Mutating an antibody Fv against a Bacillus DUF2187 protein

The target is a DUF2187 domain-containing protein from the Bacillus cereus group: MDHNTKVKLGDYVQFLYRKNSNLQLTGFVVNILQNTIVVDITEMVDIEVDDVRQVVKHGYYNKVVPTQIKNNAS

The starting design, numbered sequentially along each chain: VH: QVQLQQPGAELVKPGTSMKLSCKASGYTFTNYRMHWVKQRPGQGLEWIGMIIPQNGITKYNENFKSKATLTVDKSSSTAYMQFSSLTSEDSAVYYCVRTLNGFVSPDYALAYWGQGTTLTVSS VL: DIVLTQSPASLAVSLGQRATISCRASESLIFLDTNQLHWYQQKPGQPPKLLIFRASTLESGIPVRFSGSGSRTDFTLTINPVEADDVATYYCHQDLRYPATFGSGTKLEIK

The predicted pose of the binder on its target:
């Protein structure tokens, strides 16, 4: 039984980059499809991945607690 | 009903810093991404960057990373762009722009535009 | 950076005729089954206005005489029939990769 049995829009996930399995990416879910999720990786900095979105198959990501996110407070 | 209110014009001297405002109304400010776009007189559009007010995530065009800082004030539903060390090359119209869909959407289409602030940097 | 090349730079069309504006991307804009390309209209003295998103989906309130087509790298905005209210500059825009980029614009005039 999967400990993270459901993912929702806005949840944070970690997964390996398809083109380089040495690169772990973190982002938040912006779409949930039958076999995949779409993840926005905008918050990743100083990486050589310019894609706005990644497609990840179910079973190939882990739900995570958000790391420190820079909040803009006045 | 969605409105993004920007000051019409700002006149500043070179070498100063400045903060442009974008007051949002007619929607839940934290639910949508905010983008900023530059347009020099008679020229095309250039993407500066974006901010997600809900979680503070920002992304910048490399050309603007050392020039601009994007922030928000959630309590007043206002987005800001802070300039550092202005030059005449910064003279342009600056738009704040809200996305069509909420921030957890795969779409970045730029649906709601402010009227723009005309910034003039002149000695 | 993804370069968007628009052609022509300017276009003069008679009222009632068809206008065709091209946008070519330096790489494919496909994400899954959608094209991450959008079209905007900017009338003199006004901010840009979203016309079409994801290459072919018409924004709410935009007249059906505007349409978008194309896929991958080649995209077209069609205005048919052209009306006087259509005098503007038209921009394409991609959000597939950072930084987001715009085409250089196509100015439409009535001849």
């Amino acid at each position: 039984m999967d400990h993270n049995t459901k993912v929702k829009l806005g949840d944070y996930v970690q997964f390996l980059y398809r083109k380089n399995s040495n690169l772990q990416l973190t982002g938040f879910v912006v779409n949930i499809l039958q076999n995949t999720i779409v993840v926005d990786i905008t918050e990743m900095v100083d990486i050589e991945v310019d894609d706005v979105r990644q497609v990840v198959k179910h079973g190939y990501y882990n739900k995570v607690v958000p790391t420190q996110i820079k909040n803009n407070a006045s | 009903q969605v409105q993004l209110q920007q000051p019409g014009a700002e006149l500043v001297k070179p070498g100063t810093s400045m903060k442009l405002s974008c007051k949002a109304s007619g929607y839940t400010f934290t639910n949508y991404r905010m983008h900023w776009v530059k347009q020099r007189p008679g020229q095309g559009l250039e993407w500066i960057g974006m901010i997600i007010p809900q979680n503070g995530i920002t992304k910048y065009n490399e050309n603007f990373k050392s020039k601009a800082t994007l922030t928000v004030d959630k309590s007043s539903s206002t987005a800001y762009m802070q300039f550092s060390s202005l030059t005449s090359e910064d003279s342009a119209v600056y738009y704040c722009v809200r996305t069509l869909n909420g921030f957890v959407s795969p779409d970045y289409a730029l649906a709601y535009w402010g009227q723009g602030t005309t910034l003039t940097v002149s000695s | 950076d993804i370069v968007l090349t628009q052609s022509p730079a300017s276009l003069a069309v008679s009222l009632g005729q068809r206008a065709t504006i091209s946008c070519r991307a330096s790489e494919s804009l496909i994400f899954l089954d959608t094209n991450q390309l959008h079209w905007y209209q900017q009338k003199p003295g006004q901010p840009p206005k979203l016309l079409i998103f994801r290459a072919s989906t018409l924004e709410s309130g935009i007249p059906v005489r505007f349409s978008g087509s194309g896929s991958r790298t080649d995209f077209t905005l069609t205005i048919n029939p052209v009306e006087a209210d259509d005098v503007a500059t038209y921009y394409c825009h991609q959000d597939l990769r950072y930084p987001a980029t715009f085409g250089s614009g196509t100015k439409l005039e009535i001849k």

All structures and changes in binding here are computed, not measured.

What is the binding outcome of light F31L with light L96E?

Prediction: A large reduction. Light Phe31 in CDR-L1 packs against target Val38, Arg53 and Val55, while light Leu96 in CDR-L3 makes a backbone hydrogen bond with target Val52. The candidate cannot be placed reliably. Leucine may cover less surface, and glutamate may be repelled by target Asp51. Like any candidate that fares worse, it is dropped.

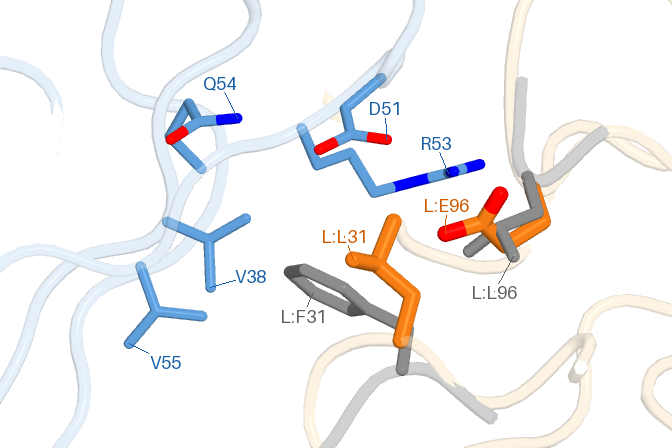
Light F31L and L96E overlaid on the earlier pose near target Val38, Asp51, Arg53 and Val55, with old side chains gray, new ones orange and target residues blue. Each close-up shows one of several predicted models, with close polar atoms joined by dashes; the text follows the consensus of the predictions, so the two can differ.

Might the heavy S105D, heavy P106D variant be expected to bind more poorly?

Prediction: Yes, much more poorly. In CDR-H3, heavy Ser105 grazes target Val30, and heavy Pro106 rests on that valine while its backbone hydrogen-bonds to target Arg53. No dependable complex emerges. Two charges probably suit this nonpolar spot badly.

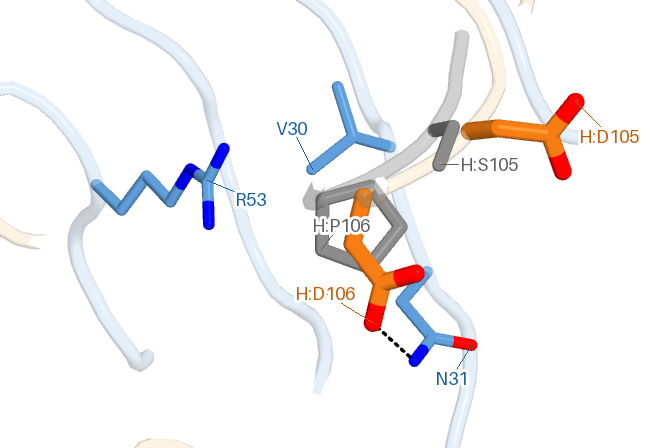
Heavy S105D and P106D near target Val30, Asn31 and Arg53.

Summarise the binding consequence of heavy G56S with light F31D.

Prediction: Greatly reduced binding. Heavy Gly56 in CDR-H2 has no lasting contact, whereas light Phe31 covers three target strand residues. The new arrangement is uncertain, but aspartate seems a poor substitute for a ring lying against two valines.

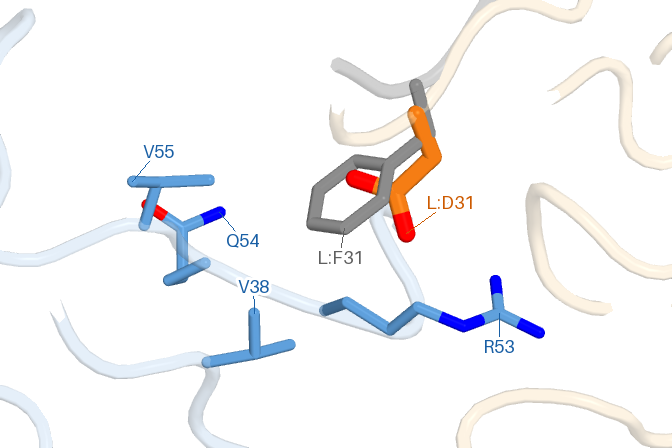
Light F31D overlaid near target Val38, Arg53 and Val55.

What is the binding outcome of heavy K59H with light L96V?

Prediction: A large reduction, with no trustworthy pose. Heavy Lys59 in CDR-H2 lies against target Thr42 and hydrogen-bonds to the target Met44 backbone, which histidine may be too short to reach. Branched valine could also disturb the backbone pairing at light 96.

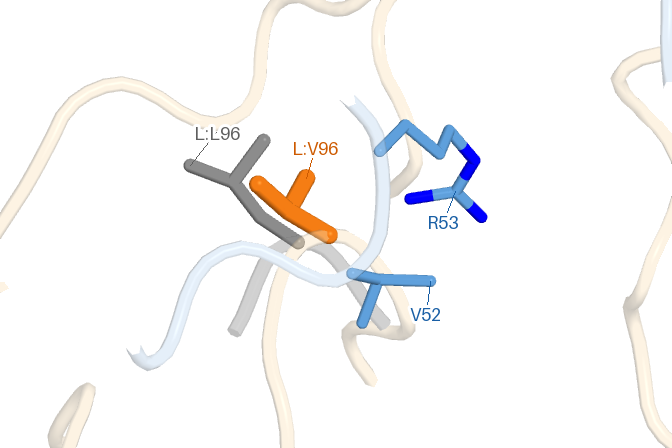
Light L96V overlaid near target Val52 and Arg53.

Might the heavy V104I, heavy Y108I variant be expected to bind more poorly?

Prediction: Yes, far poorer binding is expected. In CDR-H3, heavy Val104 packs against target Leu9 and Phe28, while heavy Tyr108 touches target Val52 and hydrogen-bonds to target Asp40. The candidate's position is unresolved. Isoleucine lacks tyrosine's hydroxyl, a plausible cause.

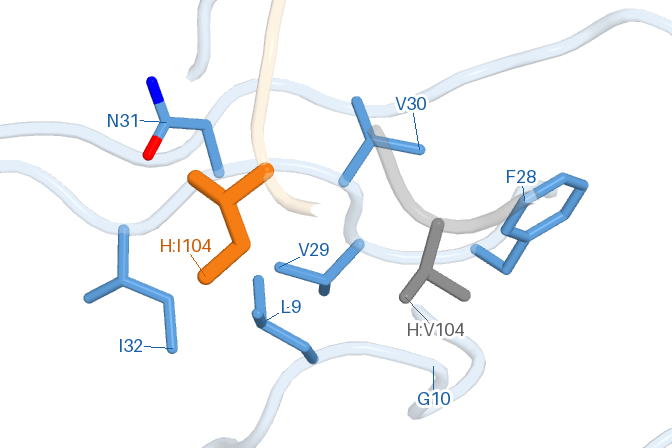
Heavy V104I overlaid near target Leu9 and Phe28.

Summarise the binding consequence of light L32V with light L96S.

Prediction: Sharply reduced binding, without a credible pose. Light Leu32 in CDR-L1 meets target Val55, which a shorter valine may miss. Serine at light 96 could still bond through its backbone, but might loosen the loop.

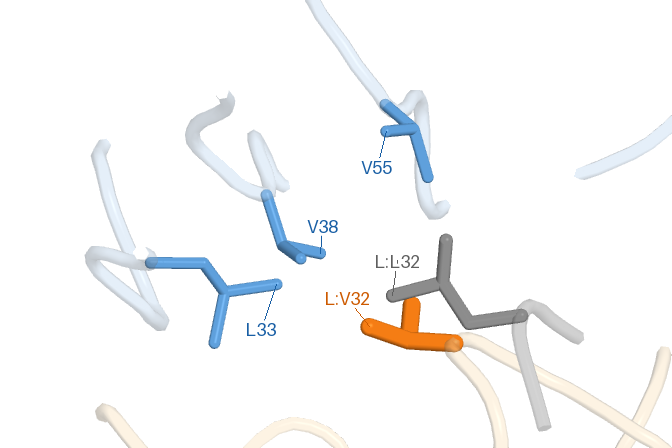
Light L32V near target Leu33, Val38 and Val55.

What is the binding outcome of heavy I57D with heavy V104L?

Prediction: A large reduction. Heavy Ile57 in CDR-H2 packs against target Glu43, so aspartate could bring like charges together. Leucine keeps heavy 104 nonpolar for target Leu9 and Phe28. The candidate has no reliable placement to confirm either idea.

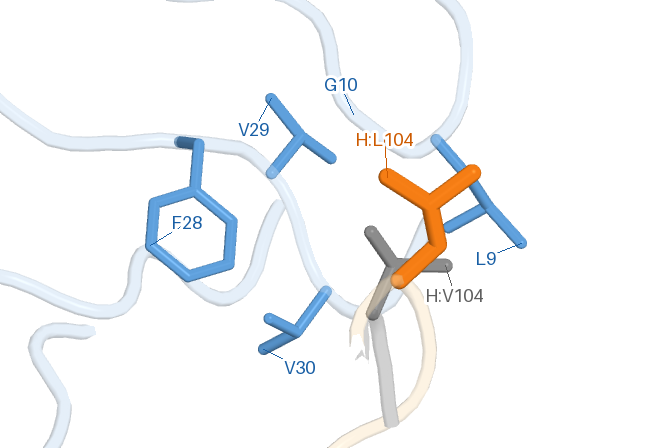
Heavy V104L overlaid near target Leu9, Gly10 and Phe28.

Might the heavy T58S, light L96D variant be expected to bind more poorly?

Prediction: Yes, poorer binding is expected, and the pose is uncertain. Heavy Thr58 in CDR-H2 makes no persistent contact. Light 96 pairs with an acidic target loop, where another acid may be unwelcome, though neutral replacements have also accompanied losses.

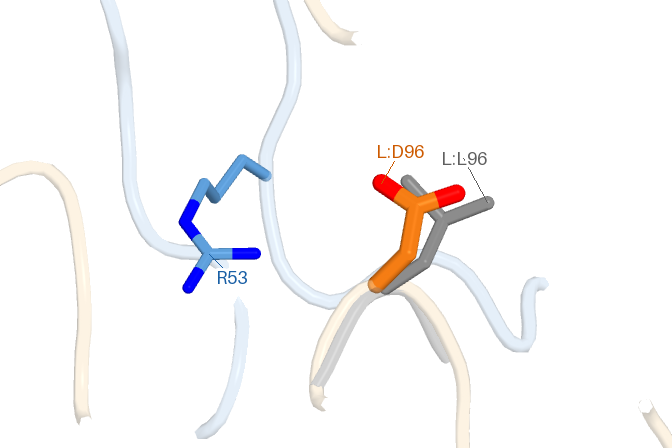
Light L96D near target Arg53.

Summarise the binding consequence of heavy S105T with light L32M.

Prediction: Reduced binding. Heavy Ser105 only brushes target Val30, and light Leu32 sits against target Val55. Both mutations are conservative, yet no convincing complex forms, and the original contacts do not explain why.

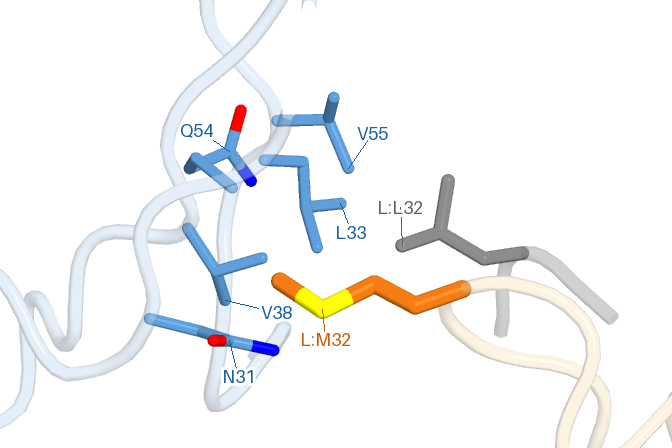
Light L32M overlaid near target Leu33, Val38 and Val55.

What is the binding outcome of heavy D107E with light Y98R?

Prediction: A large reduction, with the pose left in doubt. Heavy Asp107 in CDR-H3 skims target Arg53. Light Tyr98 in CDR-L3 packs against target Thr42 and Val52, hydrogen-bonds to that threonine and pairs backbones with target Asp50. Arginine complements the nearby acids but probably cannot copy the ring's fit.

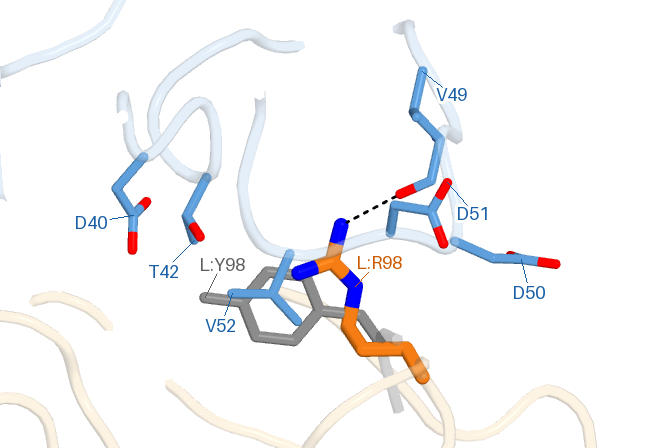
Light Y98R near target Thr42, Asp50 and Val52.

Might the heavy R33Y, light L96K variant be expected to bind more poorly?

Prediction: Yes, far more poorly, and it cannot be positioned with confidence. Heavy Arg33 in CDR-H1 forms a salt bridge with target Asp40, which tyrosine cannot make. Any attraction between lysine at light 96 and the acidic loop appears not to compensate.

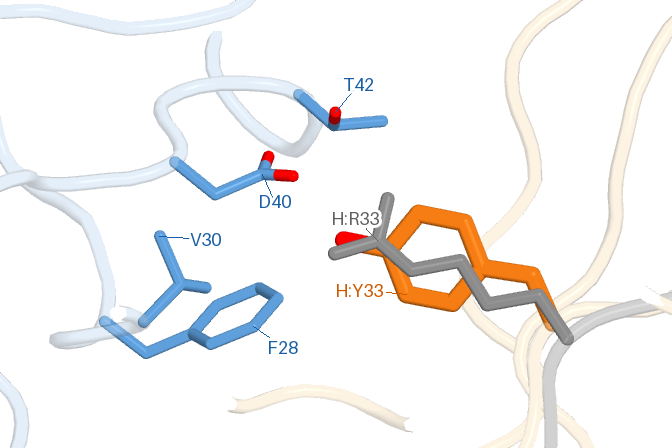
Heavy R33Y overlaid near target Phe28, Asp40 and Thr42.

Summarise the binding consequence of heavy N55T with light Q36D.

Prediction: Greatly reduced binding. Heavy Asn55 in CDR-H2 hydrogen-bonds to target Tyr12, and light Gln36 in CDR-L1 just reaches target Arg53. Both replacements are shorter or differently shaped, but without a dependable pose the cause stays unclear.

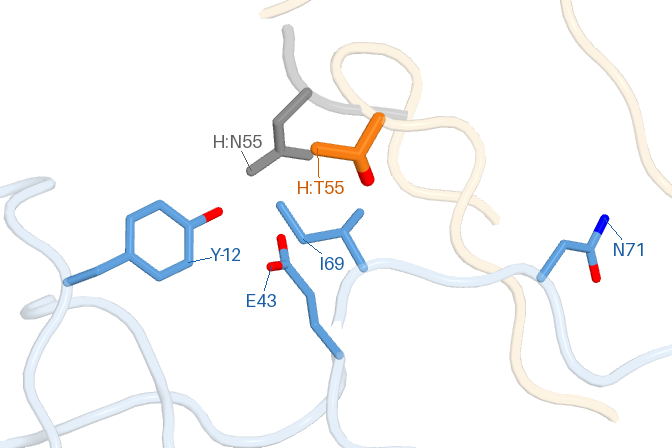
Heavy N55T near target Tyr12 and Glu43.

What is the binding outcome of heavy G56D with heavy V104L?

Prediction: A large improvement, making this the best design so far. Heavy Leu104 packs against target Gly10 and Phe28, where valine met Leu9 and Phe28. Heavy Asp56, like the glycine, has no steady contact. Light Phe31 gains target Gln54, while heavy Asn55 loses its bond to target Tyr12. Leucine may fill this patch better. Its earlier loss alongside heavy I57D suggests that the accompanying mutation matters, so neither change earns sole credit.

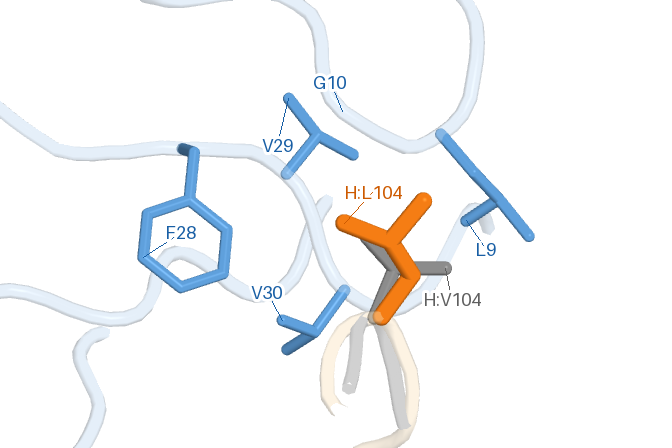
Heavy V104L near target Leu9, Gly10 and Phe28.

Might adding heavy N31E and light A100W be expected to make binding poorer?

Prediction: No; it should bind better, and both mutations are kept. Neither heavy 31 in CDR-H1 nor light 100 in CDR-L3 holds a target contact before or after. Light Gln36 now packs against and hydrogen-bonds to target Arg53, while light Phe31 leaves target Gln54. The benefit may come indirectly, through loop positioning.

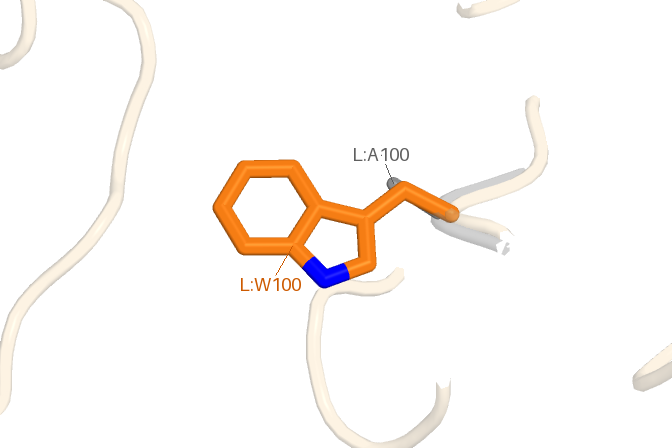
Light A100W, with no target residue close enough to draw.

Summarise the binding consequence of adding heavy N55I and heavy N101A.

Prediction: Enhanced binding, so this becomes the best design so far. Heavy Asn55 only grazes target Tyr12 by now, whereas isoleucine packs against target Phe28, plausibly extending the nonpolar cover of that ring. Heavy Leu104 loses target Gly10. Heavy 101 in CDR-H3 has no regular contact either way, but could contribute indirectly.

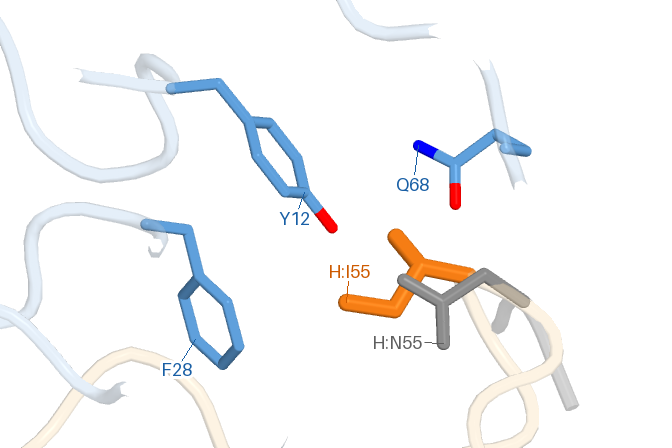
Heavy N55I near target Tyr12, Phe28 and Gln68.

What is the binding outcome of adding heavy S105Y and light Y98Q?

Prediction: A large reduction. Heavy Tyr105 reaches target Leu9, which heavy Leu104 loses. Light Gln98 keeps target Val52 and pairs backbones with target Asp50, but gives up tyrosine's packing and hydrogen bond with target Thr42. Heavy Met50, Ile52 and Ile57 close on that threonine, while heavy Lys59 loses its bond to Thr42's backbone and heavy Ile55 leaves target Phe28. The new contacts apparently do not repay the losses.

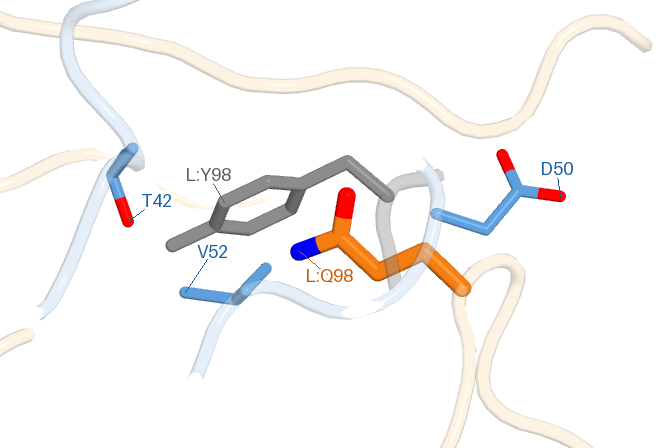
Light Y98Q near target Thr42, Asp50 and Val52.

Might adding heavy L104F and heavy Y108S be expected to make binding poorer?

Prediction: Yes, far poorer, with no reliable pose. Phenylalanine may crowd the place where heavy Leu104 meets target Leu9 and Phe28. Serine is probably too small to replace heavy Tyr108, which bonds to target Asp40 and packs against target Val52 and Arg53.

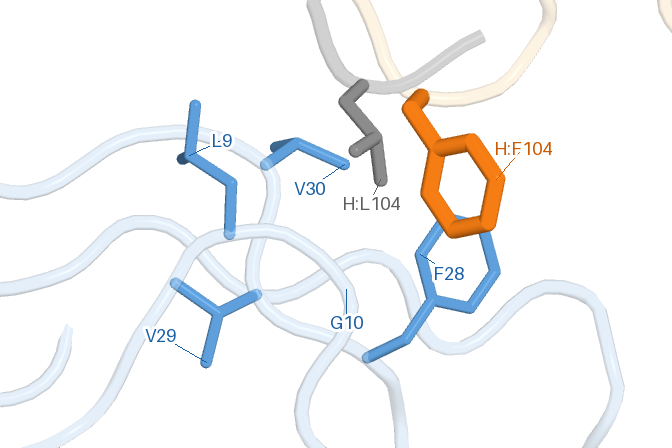
Heavy L104F near target Leu9, Gly10 and Phe28.

Summarise the binding consequence of adding heavy I55F and heavy P106N.

Prediction: Reduced binding. Heavy Phe55 leaves target Phe28 and merely brushes target Tyr12. Heavy Asn106 retains proline's contacts with target Val30 and Arg53 but loses target Asn31. Light Arg97 gains a salt bridge to target Asp51 and light Tyr98 a backbone bond to target Asp50, while heavy Lys59 loses its bond to the target Thr42 backbone and light Leu96 leaves target Asp51. The lost packing may outweigh the polar gains.

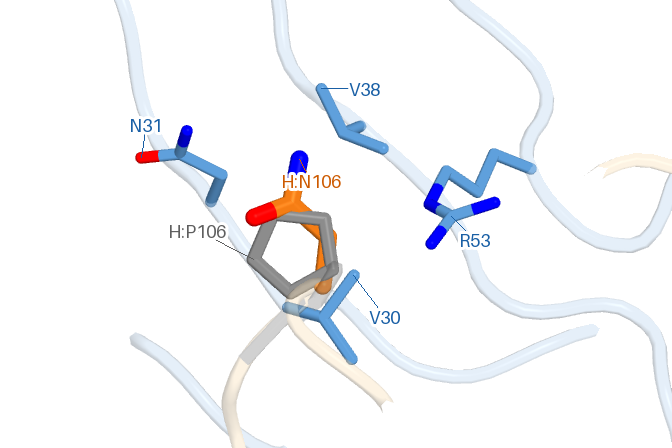
Heavy P106N near target Val30, Asn31 and Arg53.

The best design overall carries heavy N31E, N55I, G56D, N101A and V104L with light A100W. It has a confidently modelled interface and is predicted to bind far better than the start.

Its sequence: VH: QVQLQQPGAELVKPGTSMKLSCKASGYTFTEYRMHWVKQRPGQGLEWIGMIIPQIDITKYNENFKSKATLTVDKSSSTAYMQFSSLTSEDSAVYYCVRTLAGFLSPDYALAYWGQGTTLTVSS VL: DIVLTQSPASLAVSLGQRATISCRASESLIFLDTNQLHWYQQKPGQPPKLLIFRASTLESGIPVRFSGSGSRTDFTLTINPVEADDVATYYCHQDLRYPWTFGSGTKLEIK

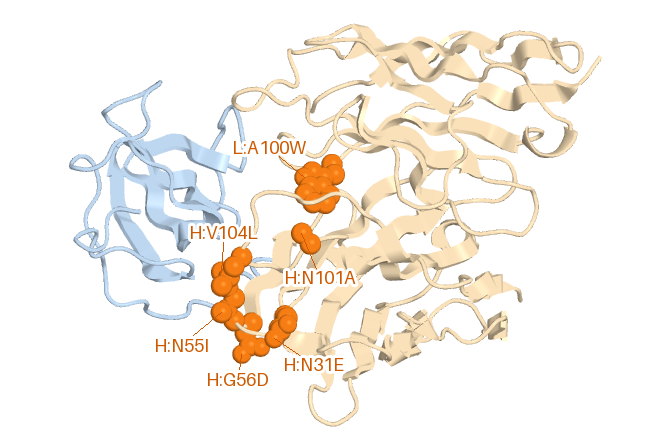
The final complex, target pale blue and binder pale orange, with mutated side chains as orange spheres.

The predictions favor aliphatic side chains over target Leu9, Phe28 and Val30: isoleucine at heavy 52 and 55, leucine at heavy 104 and proline at heavy 106. Target Val38 and Val55 suit the nonpolar pair light Phe31 and Leu32. Target Asp40 takes a salt bridge from heavy Arg33 and a hydrogen bond from heavy Tyr108, while target Arg53 is held by light Asp95 and Gln36. Along the target loops, the models favor heavy Ile57 and Lys59 around Thr42 to Met44, light Leu96 and Arg97 along Asp50 to Val52, and light Tyr98 bridging Thr42 and Val52.

They disfavor replacing those aromatic residues or light Leu96, adding acids against nonpolar or acidic surfaces, and putting larger rings at heavy 55, 104 or 105. Because every mutation came with a partner, these preferences remain inferences.